Client: A histidine sits among phenylalanines and leucines in this site on a replication protein from Gammaproteobacteria, and I have a helical minibinder against it.

Target sequence: MLKNIQDLMNPGLESLEVKQAEGLSLFEAHKAFIEASIAKEKIDKKKIIENKMIVSYLLPSCSDKVRAVPNAVLRGALFGVVGRGRRKHEDNVLKTTINGISLRYTGKQLDQSDLDVWAECFRLNQGFRLGEEIFFSSKAFLLGIGRNNGKTDRDWLYSCFRRLMGAVVEIGDGHCFYTGQLLQHWYRDEKTGKNSLVLNQKLLPFFQTQFWTGLILEQRLLLKNKSLAKWLHGFYSTHKNPFEYKVEKLMDLCGSDVVVVKTFKQKLKKALIELNSATGWECLIDENHLVHVKKK

Starting binder: DDDDDELYRRMNREFKKDDKRLLKTMSIEEIIALLIAFQKASRANVGTLYGRILQNQIRVVVAELQRRIRDDDDDDD

Backbone model:
């Protein structure tokens, strides 16, 4: 037992499975690992002091049912309402935003599925310094965004990573400014099937208190394949008590490729019903073409 | 597979409850040591059930560290 505890503290990677074969339950092996790690702290106090500063580089801790996302990318057309296969390449385009936010974009147009992928990248980075190399399996990533692990799903995921890496953004939210890629690095080892990614540490200020929103994953999943409703979900998630918006303003903010306001209003009515079903928020368009969302 | 997912959810519930209780008894230095140990174990267990469990436990540990650092900053003001 004591020898096994010390083995658990040494990160023998497969050691818990071995400890289970040696007669320890997974719960017992894990509790022993915790106890040994605490005991080692009393020995390695100097090493702990060296790592104290790392905590200041960590993302906000959220449950696995929430996705932390900067408000600056939810309050405009960066992750827009774009038909698949109709993505255009944009060169230094100023994206529509609400006041106080600036967004400029170069790359293939991004959609709400790309947002879900980008948010999952941050979730996997939780607990590690932002800017560190983060390792993951494609299966675990796809599970984290509610997708199957088929070849088509993996190829789709890799296309999202390439699109996020190939894009340059300029984001300002009034308290900080970022110019760079949305995803700095992605690599997949063909031999092991292990992936790695890197997010730029300069994105950290967008996760300071009051500058980010926690999106409820279950609500995002209920809105699967419903691009406009997903955009509305992100946008209104950033508002505690949303004031009314004109239909035309939301059309611009979401980056719709629909050019006729009447057509967009019809799509918006459907999307507001979908949003209500997923969230319980009361949504309507009044006779003056103002959109009202009352959150619970 | 589906059996692994149910085991994962059950174990996360049990470990999360136990971890919160344990963390209340630990110093900030002990919690940092635990975080470092979990980070190493997580890197070594990518793609496994235990790796998924460790990711959730890391979240719980980080949440407690961030809470205590906020409390210390408020006290210093």
């Amino acid at each position: 037992m004591l020898k096994n505890i010390q083995d658990l503290m040494n990160p023998g990677l497969e050691s818990l499975e071995v400890k289970q074969a040696e007669g320890l339950s997974l719960f017992e092996a894990h509790k022993a690992f915790i106890e040994a790690s605490i005991a080692k702290e009393k020995i390695d106090k100097k090493k702990i002091i060296e790592n104290k500063m790392i905590v200041s580089y960590l993302l906000p801790s959220c449950s696995d049912k929430v996705r932390a996302v900067p408000n600056a990318v939810l309050r405009g057309a960066l992750f827009g309402v774009v038909g698949r296969g109709r993505r255009k390449h944009e060169d230094n385009v100023l994206k529509t935003t609400i006041n106080g936010i600036s967004l400029r974009y170069t790359g293939k147009q991004l959609d709400q599925s790309d947002l879900d992928v980008w948010a999952e990248c941050f979730r996997l980075n939780q607990g590690f310094r932002l800017g560190e190399e983060i390792f993951f399996s494609s299966k675990a990533f796809l599970l984290g965004i509610g997708r199957n692990n088929g070849k088509t799903d993996r190829d789709w995921l890799y296309s999202c990573f390439r699109r996020l890496m190939g894009a340059v953004v300029e984001i300002g939210d009034g308290h900080c400014f970022y110019t760079g890629q949305l995803l700095q690095h992605w690599y997949r080892d063909e031999k092991t099937g292990k992936n790695s990614l890197v997010l730029n540490q300069k994105l950290l200020p967008f996760f300071q208190t009051q500058f980010w929103t926690g999106l409820i994953l279950e609500q995002r999943l209920l809105l699967k394949n419903k691009s406009l409703a997903k955009w509305l979900h992100g946008f209104y998630s950033t508002h505690k008590n949303p004031f009314e918006y004109k239909v035309e303003k939301l059309m611009d903010l979401c980056g719709s490729d629909v050019v006729v306001v009447k057509t967009f209003k019809q799509k918006l009515k459907k999307a507001l019903i979908e949003l209500n079903s997923a969230t319980g928020w009361e949504c309507l368009i009044d006779e003056n073409h103002l959109v009202h969302v009352k959150k619970k | 597979d589906d059996d692994d997912d149910e085991l994962y959810r059950r174990m996360n519930r049990e470990f999360k409850k136990d971890d919160k209780r344990l963390l209340k008894t630990m110093s900030i230095e002990e919690i940092i040591a635990l975080l470092i140990a979990f980070q190493k174990a997580s890197r070594a267990n990518v793609g496994t059930l235990y790796g998924r469990i460790l990711q959730n436990q890391i979240r719980v540990v980080v949440a407690e560290l961030q809470r205590r650092i906020r409390d210390d900053d408020d006290d210093d003001d």

Consultant: That histidine is the target's H30. All structures and outcomes here are computed, so real binding may differ. Every change is to the binder, and each variant is compared with the reference, the best design so far.

Client: Do Q39V, N45M and V46M together gain affinity?

Consultant: No, they reduce predicted affinity. Binder Q39, in helix 2, hydrogen-bonds to the backbone of target G127, and loop residue N45 to that of target L13. Their replacements only pack, while M46 extends its contacts to target K194. The lost bonds may outweigh that extra reach.

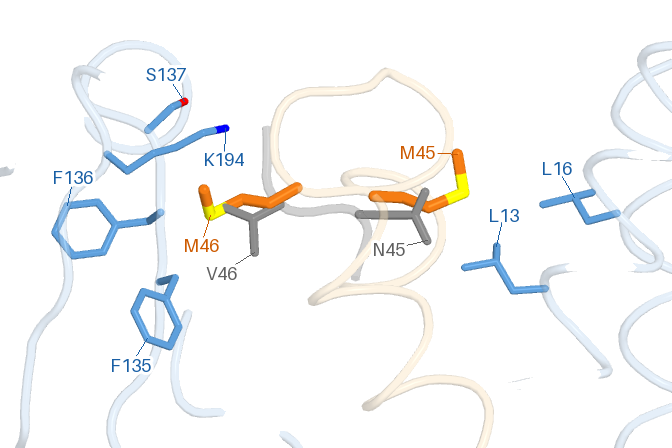
V46M and N45M near target L13, F135 and F136, with old side chains gray, new ones orange and target residues blue. Throughout, dashed lines are the polar contacts of just the one model drawn; the discussion ignores those that don't recur across predictions.

Client: How does R43T with A63I stack up against the reference?

Consultant: Behind it, as modelled. Binder R43, in helix 2, forms a salt bridge with target E132, bonds to the E133 backbone and lies against F128. Short, uncharged threonine trades all that for contact with F135. I63, in helix 3, packs against target S61, apparently too little compensation.

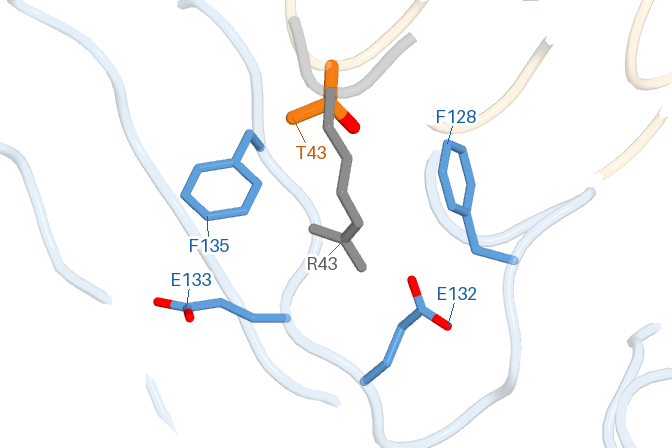
R43T beside target F128, E132, E133 and F135.

Client: True or false: E30F, Q66I and I69S change binding very little.

Consultant: True, by prediction, though the binder shifts position. F30, in helix 2, rests on target I38 as glutamate did. In helix 3, I66 forfeits hydrogen bonds to the target's L59 and S61 backbone, and S69 only grazes target V55. New contacts elsewhere may offset those losses.

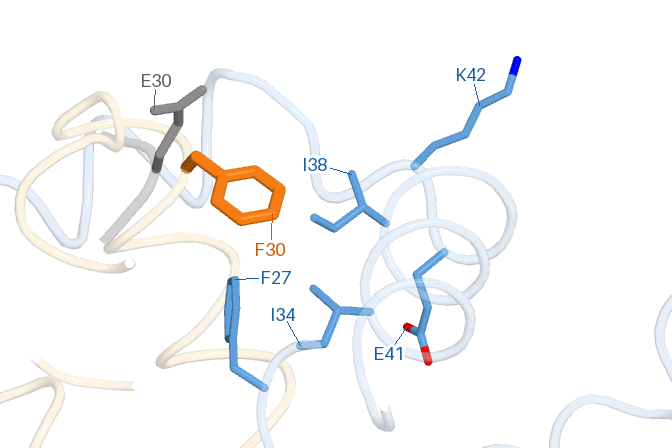
E30F near target I34, I38 and E41.

Client: Should I worry that D18Y and E30Q might wreck binding?

Consultant: No, they are expected to enhance it, and this variant becomes the reference. Binder D18, in helix 1, hardly reaches target K31, whereas tyrosine spreads across F27, K31 and I34. A broad ring plausibly suits that largely greasy surface. Q30 keeps its contact with target I38 while shedding a charge, and may also contribute.

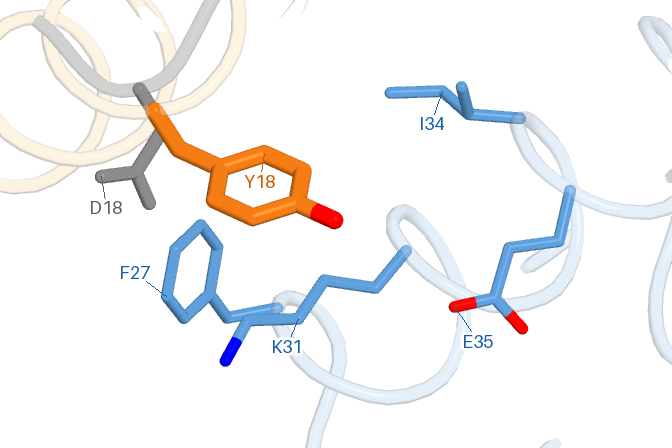
D18Y beside target F27, K31 and I34.

Client: Categorise G47E with Q66I: affinity-enhancing, reducing or neutral.

Consultant: Neutral in the prediction, so the reference stays. E47, in the binder loop after helix 2, settles against target S137. I66 swaps glutamine's backbone bonds for packing on target V55. Two variants now tolerate losing those bonds, suggesting they are dispensable.

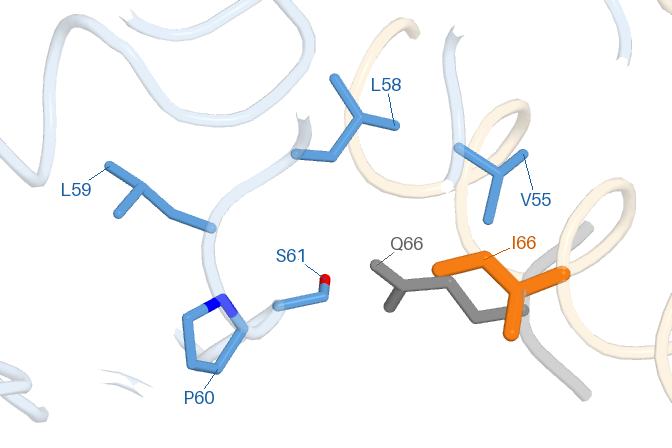
Q66I near target V55, L59 and S61.

Client: Is E14P, R59K and A63Q a gain-of-affinity combination?

Consultant: No, predicted affinity drops sharply. In helix 3, K59 gains a salt bridge with target D64 but loses arginine's contacts with S61 and Q126, and Q63 merely brushes S61. Proline at 14 may distort helix 1, which would fit binder Y18 leaving target F27 and K31.

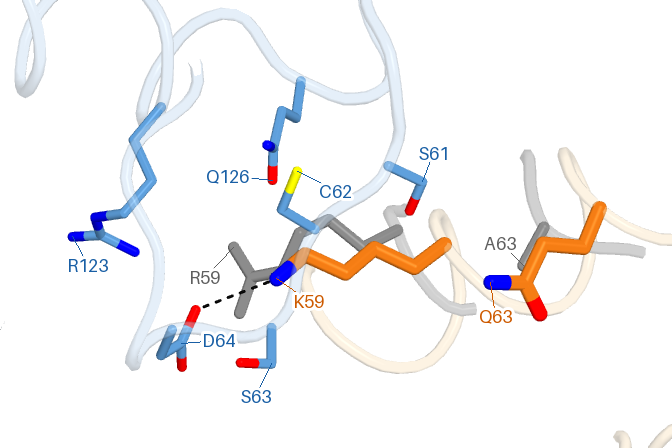
R59K and A63Q near target S61, D64 and Q126.

Client: Where do D19S and V46P stand against the reference?

Consultant: Roughly level, as computed. Binder position 19, in helix 1, loses its hydrogen bond to target H30, but binder Q57 picks one up, perhaps compensating. P46 gives up valine's packing on target F135 and F136, so that contact appears optional. Neither change is kept.

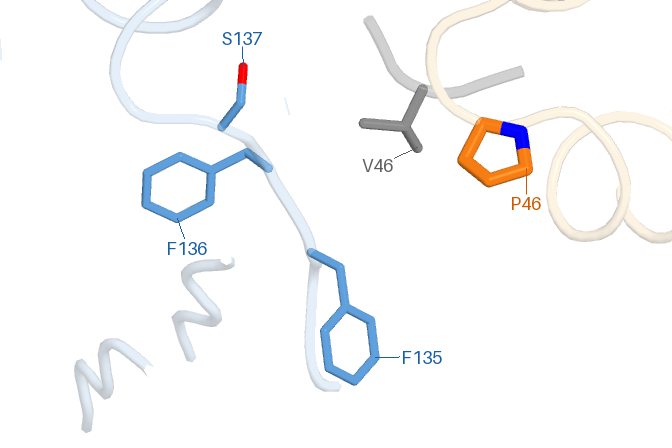
V46P beside target F135, F136 and S137.

Client: True or false: E29S, Q57L and V62A make little difference.

Consultant: False; predicted binding improves, giving a new reference. S29, in helix 2, leaves target I48 but stays against E41, where removing a negative charge may ease repulsion. In helix 3, L57 skims target H30, and A62 touches L58 and S61 more lightly than valine. The contacts don't clearly explain the gain.

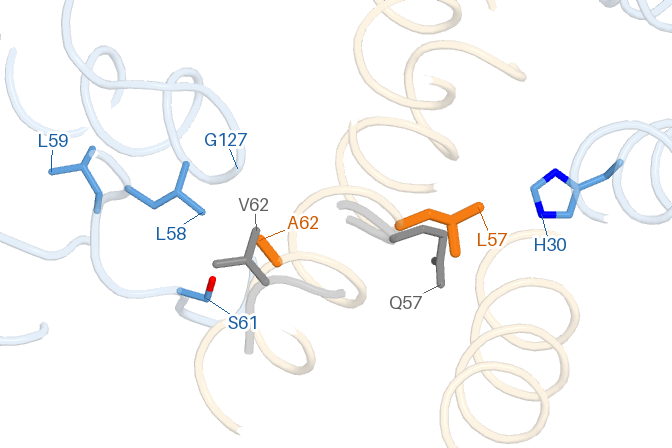
V62A and Q57L near target H30, L58 and S61.

Client: Could Q39E and L65Q wreck binding?

Consultant: Yes, it is predicted to worsen greatly, with no reliable placement of the binder. Glutamate lacks the amide hydrogens that binder Q39 can offer the target's G127 backbone. Q65 puts a polar group where leucine in helix 3 covers target V55. Either could be responsible.

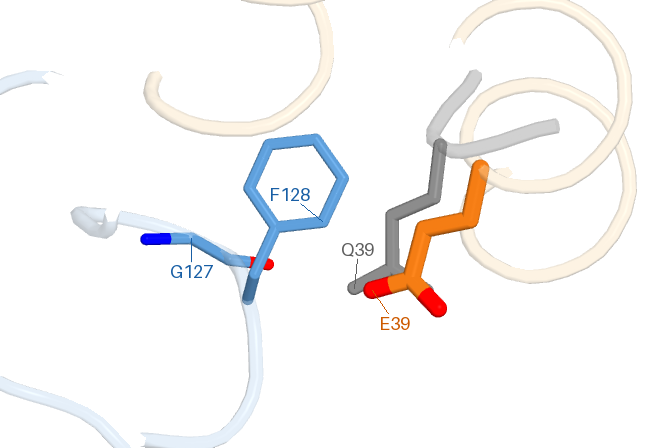
Q39E, overlaid on the earlier design's pose, beside target G127 and F128.

Client: Which category fits D4E, I32V, A44K and N56S?

Consultant: Affinity-enhancing, by prediction, and all four carry forward. Alanine 44, in binder helix 2, has no lasting contact, but lysine reaches salt bridges with target D7 and E17 and lies along L13. E4, longer than aspartate, pairs with target K139. V32 stays on target N51, and S56 still grazes target D64. Charge pairing is the likeliest explanation, though no change is isolated.

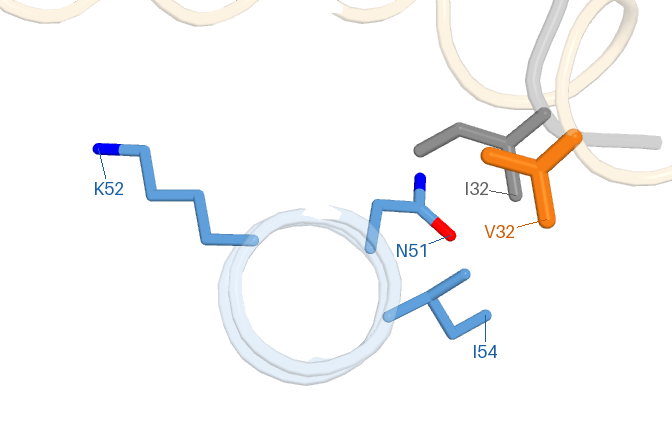
I32V near target N51, K52 and I54.

Client: Do S27D, K40R, A62P and A63M raise affinity?

Consultant: No, predicted affinity falls steeply, and the binding geometry becomes uncertain. In the reference, binder S27 lightly touches target I43, K40 rests on target N10, and A63 bonds through its backbone to target S61. Proline at 62 could disrupt helix 3 right beside that bond, but the other changes remain suspects.

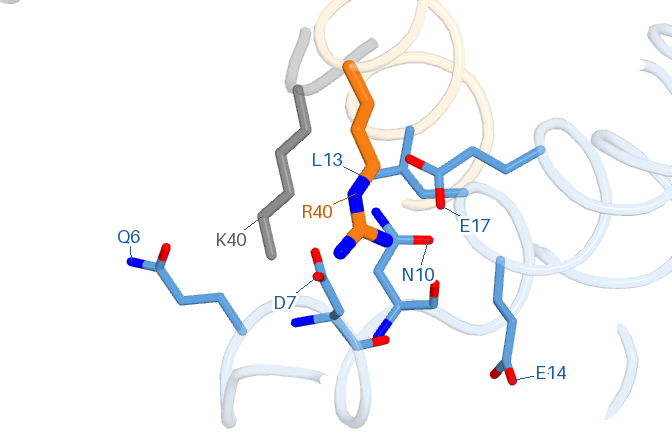
K40R, overlaid on the earlier design's pose, near target D7, N10 and E17.

Client: How does Y18H with A37D compare?

Consultant: Far behind the reference in the model. The smaller H18 keeps target F27 and K31 but misses I34. D37, in helix 2, gains a hydrogen bond to target S37, yet presses a charge against F33, probably a poor exchange for alanine. Binder K44 also loses its bridge to target E17.

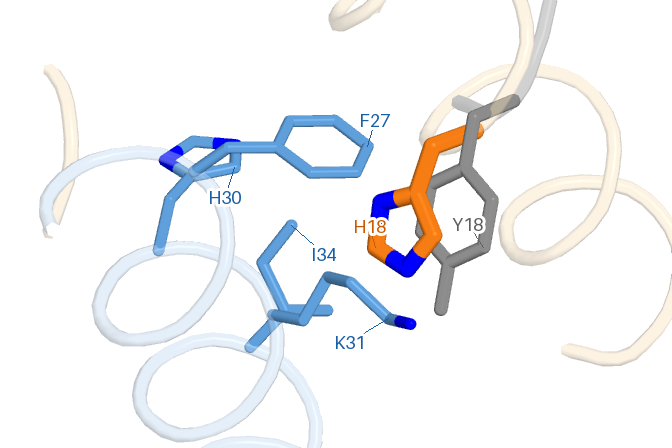
Y18H beside target F27, K31 and I34.

Client: True or false: D1P, E14D and L57I barely affect binding.

Consultant: False; computed binding deteriorates badly. P1 loses the binder's N-terminal salt bridge to target K139, D14 no longer reaches target F27, and I57 moves from target H30 to L26. The whole binder shifts, and its F15 and Y18 lose contacts on that target helix, which may explain the cost.

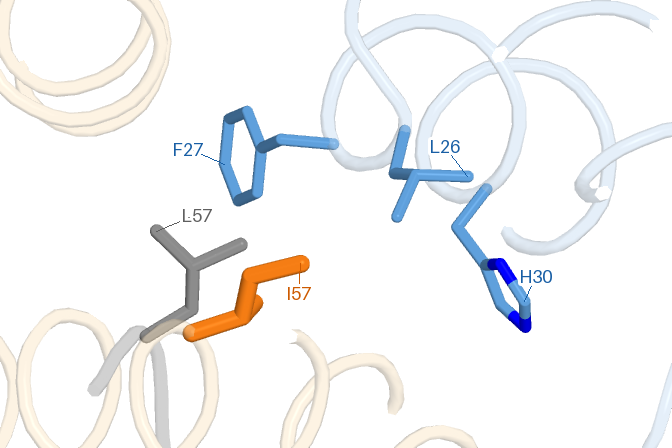
L57I near target L26, F27 and H30.

Client: Should E4D, Q39D and R52E worry me?

Consultant: Yes, binding is expected to be much worse, and no dependable arrangement emerges. D4 shortens the side chain that reaches target K139, and E52 reverses a helix 3 charge near target L143. D39, like glutamate, cannot donate a side-chain hydrogen bond to target G127. Both variants with an acid there fare similarly, which casts suspicion on it.

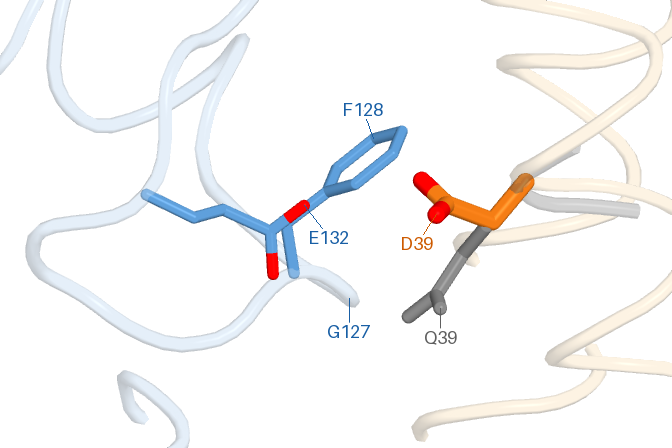
Q39D, overlaid on the earlier design's pose, near target G127, F128 and E132.

Client: How would you class D1L, M11E, S29E and Q39F?

Consultant: Strongly affinity-reducing, as predicted. L1 loses the bridge to target K139, and E11 abandons methionine's hydrophobic contact with target L26. E29 exchanges a hydrogen bond to target N51 for packing on I43 and I48. F39 covers target G127 and F128 without glutamine's bond. Any of these losses could matter.

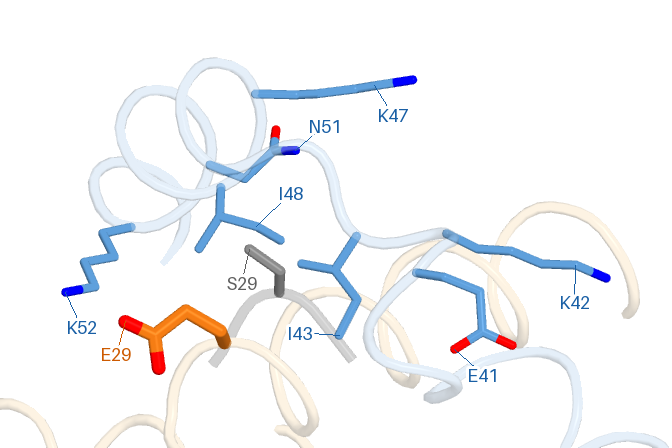
S29E near target E41, I43, I48 and N51.

Client: Which design is best overall?

Consultant: The one carrying D4E, D18Y, E29S, E30Q, I32V, A44K, N56S, Q57L and V62A. It is predicted to bind far better than the start, with a confidently modelled interface.

Final binder: DDDEDELYRRMNREFKKYDKRLLKTMSISQIVALLIAFQKASRKNVGTLYGRILQSLIRVVAAELQRRIRDDDDDDD

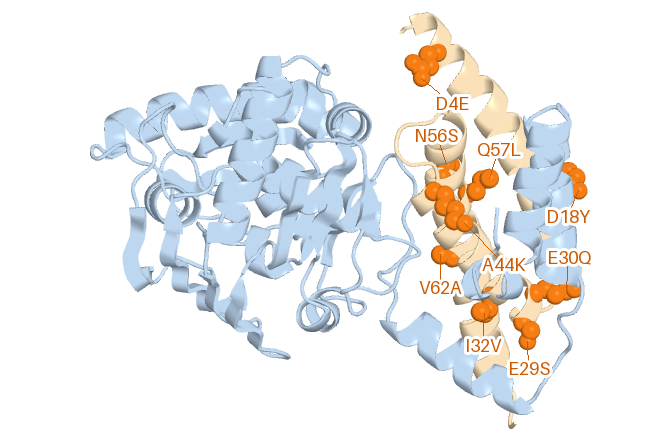
The whole final complex, with the target pale blue, the binder pale orange and side chains that differ from the start as orange spheres.

Client: What does this target want from a binder?

Consultant: The predictions favor hydrophobic and aromatic cover of target L26, F27, H30, F33 and I34, supplied by binder M11, F15, Y18, L34, F38 and Y50, with a small alanine at 37. Binder L65 adds cover on target V55.

Around that core, they favor complementary charges: binder K44 for target D7 and E17, R43 for target E132, and acids at 1 and 4 for target K139. They also favor glutamine at 39 for the target's G127 backbone, since every variant replacing it does worse, and neutral polar residues at 29 and 30. Binder positions 19, 46 and 66 look more forgiving.

They disfavor acids at 11, 37 and 39, and prolines within the helices. Because changes always come in groups, each single-position preference remains an inference.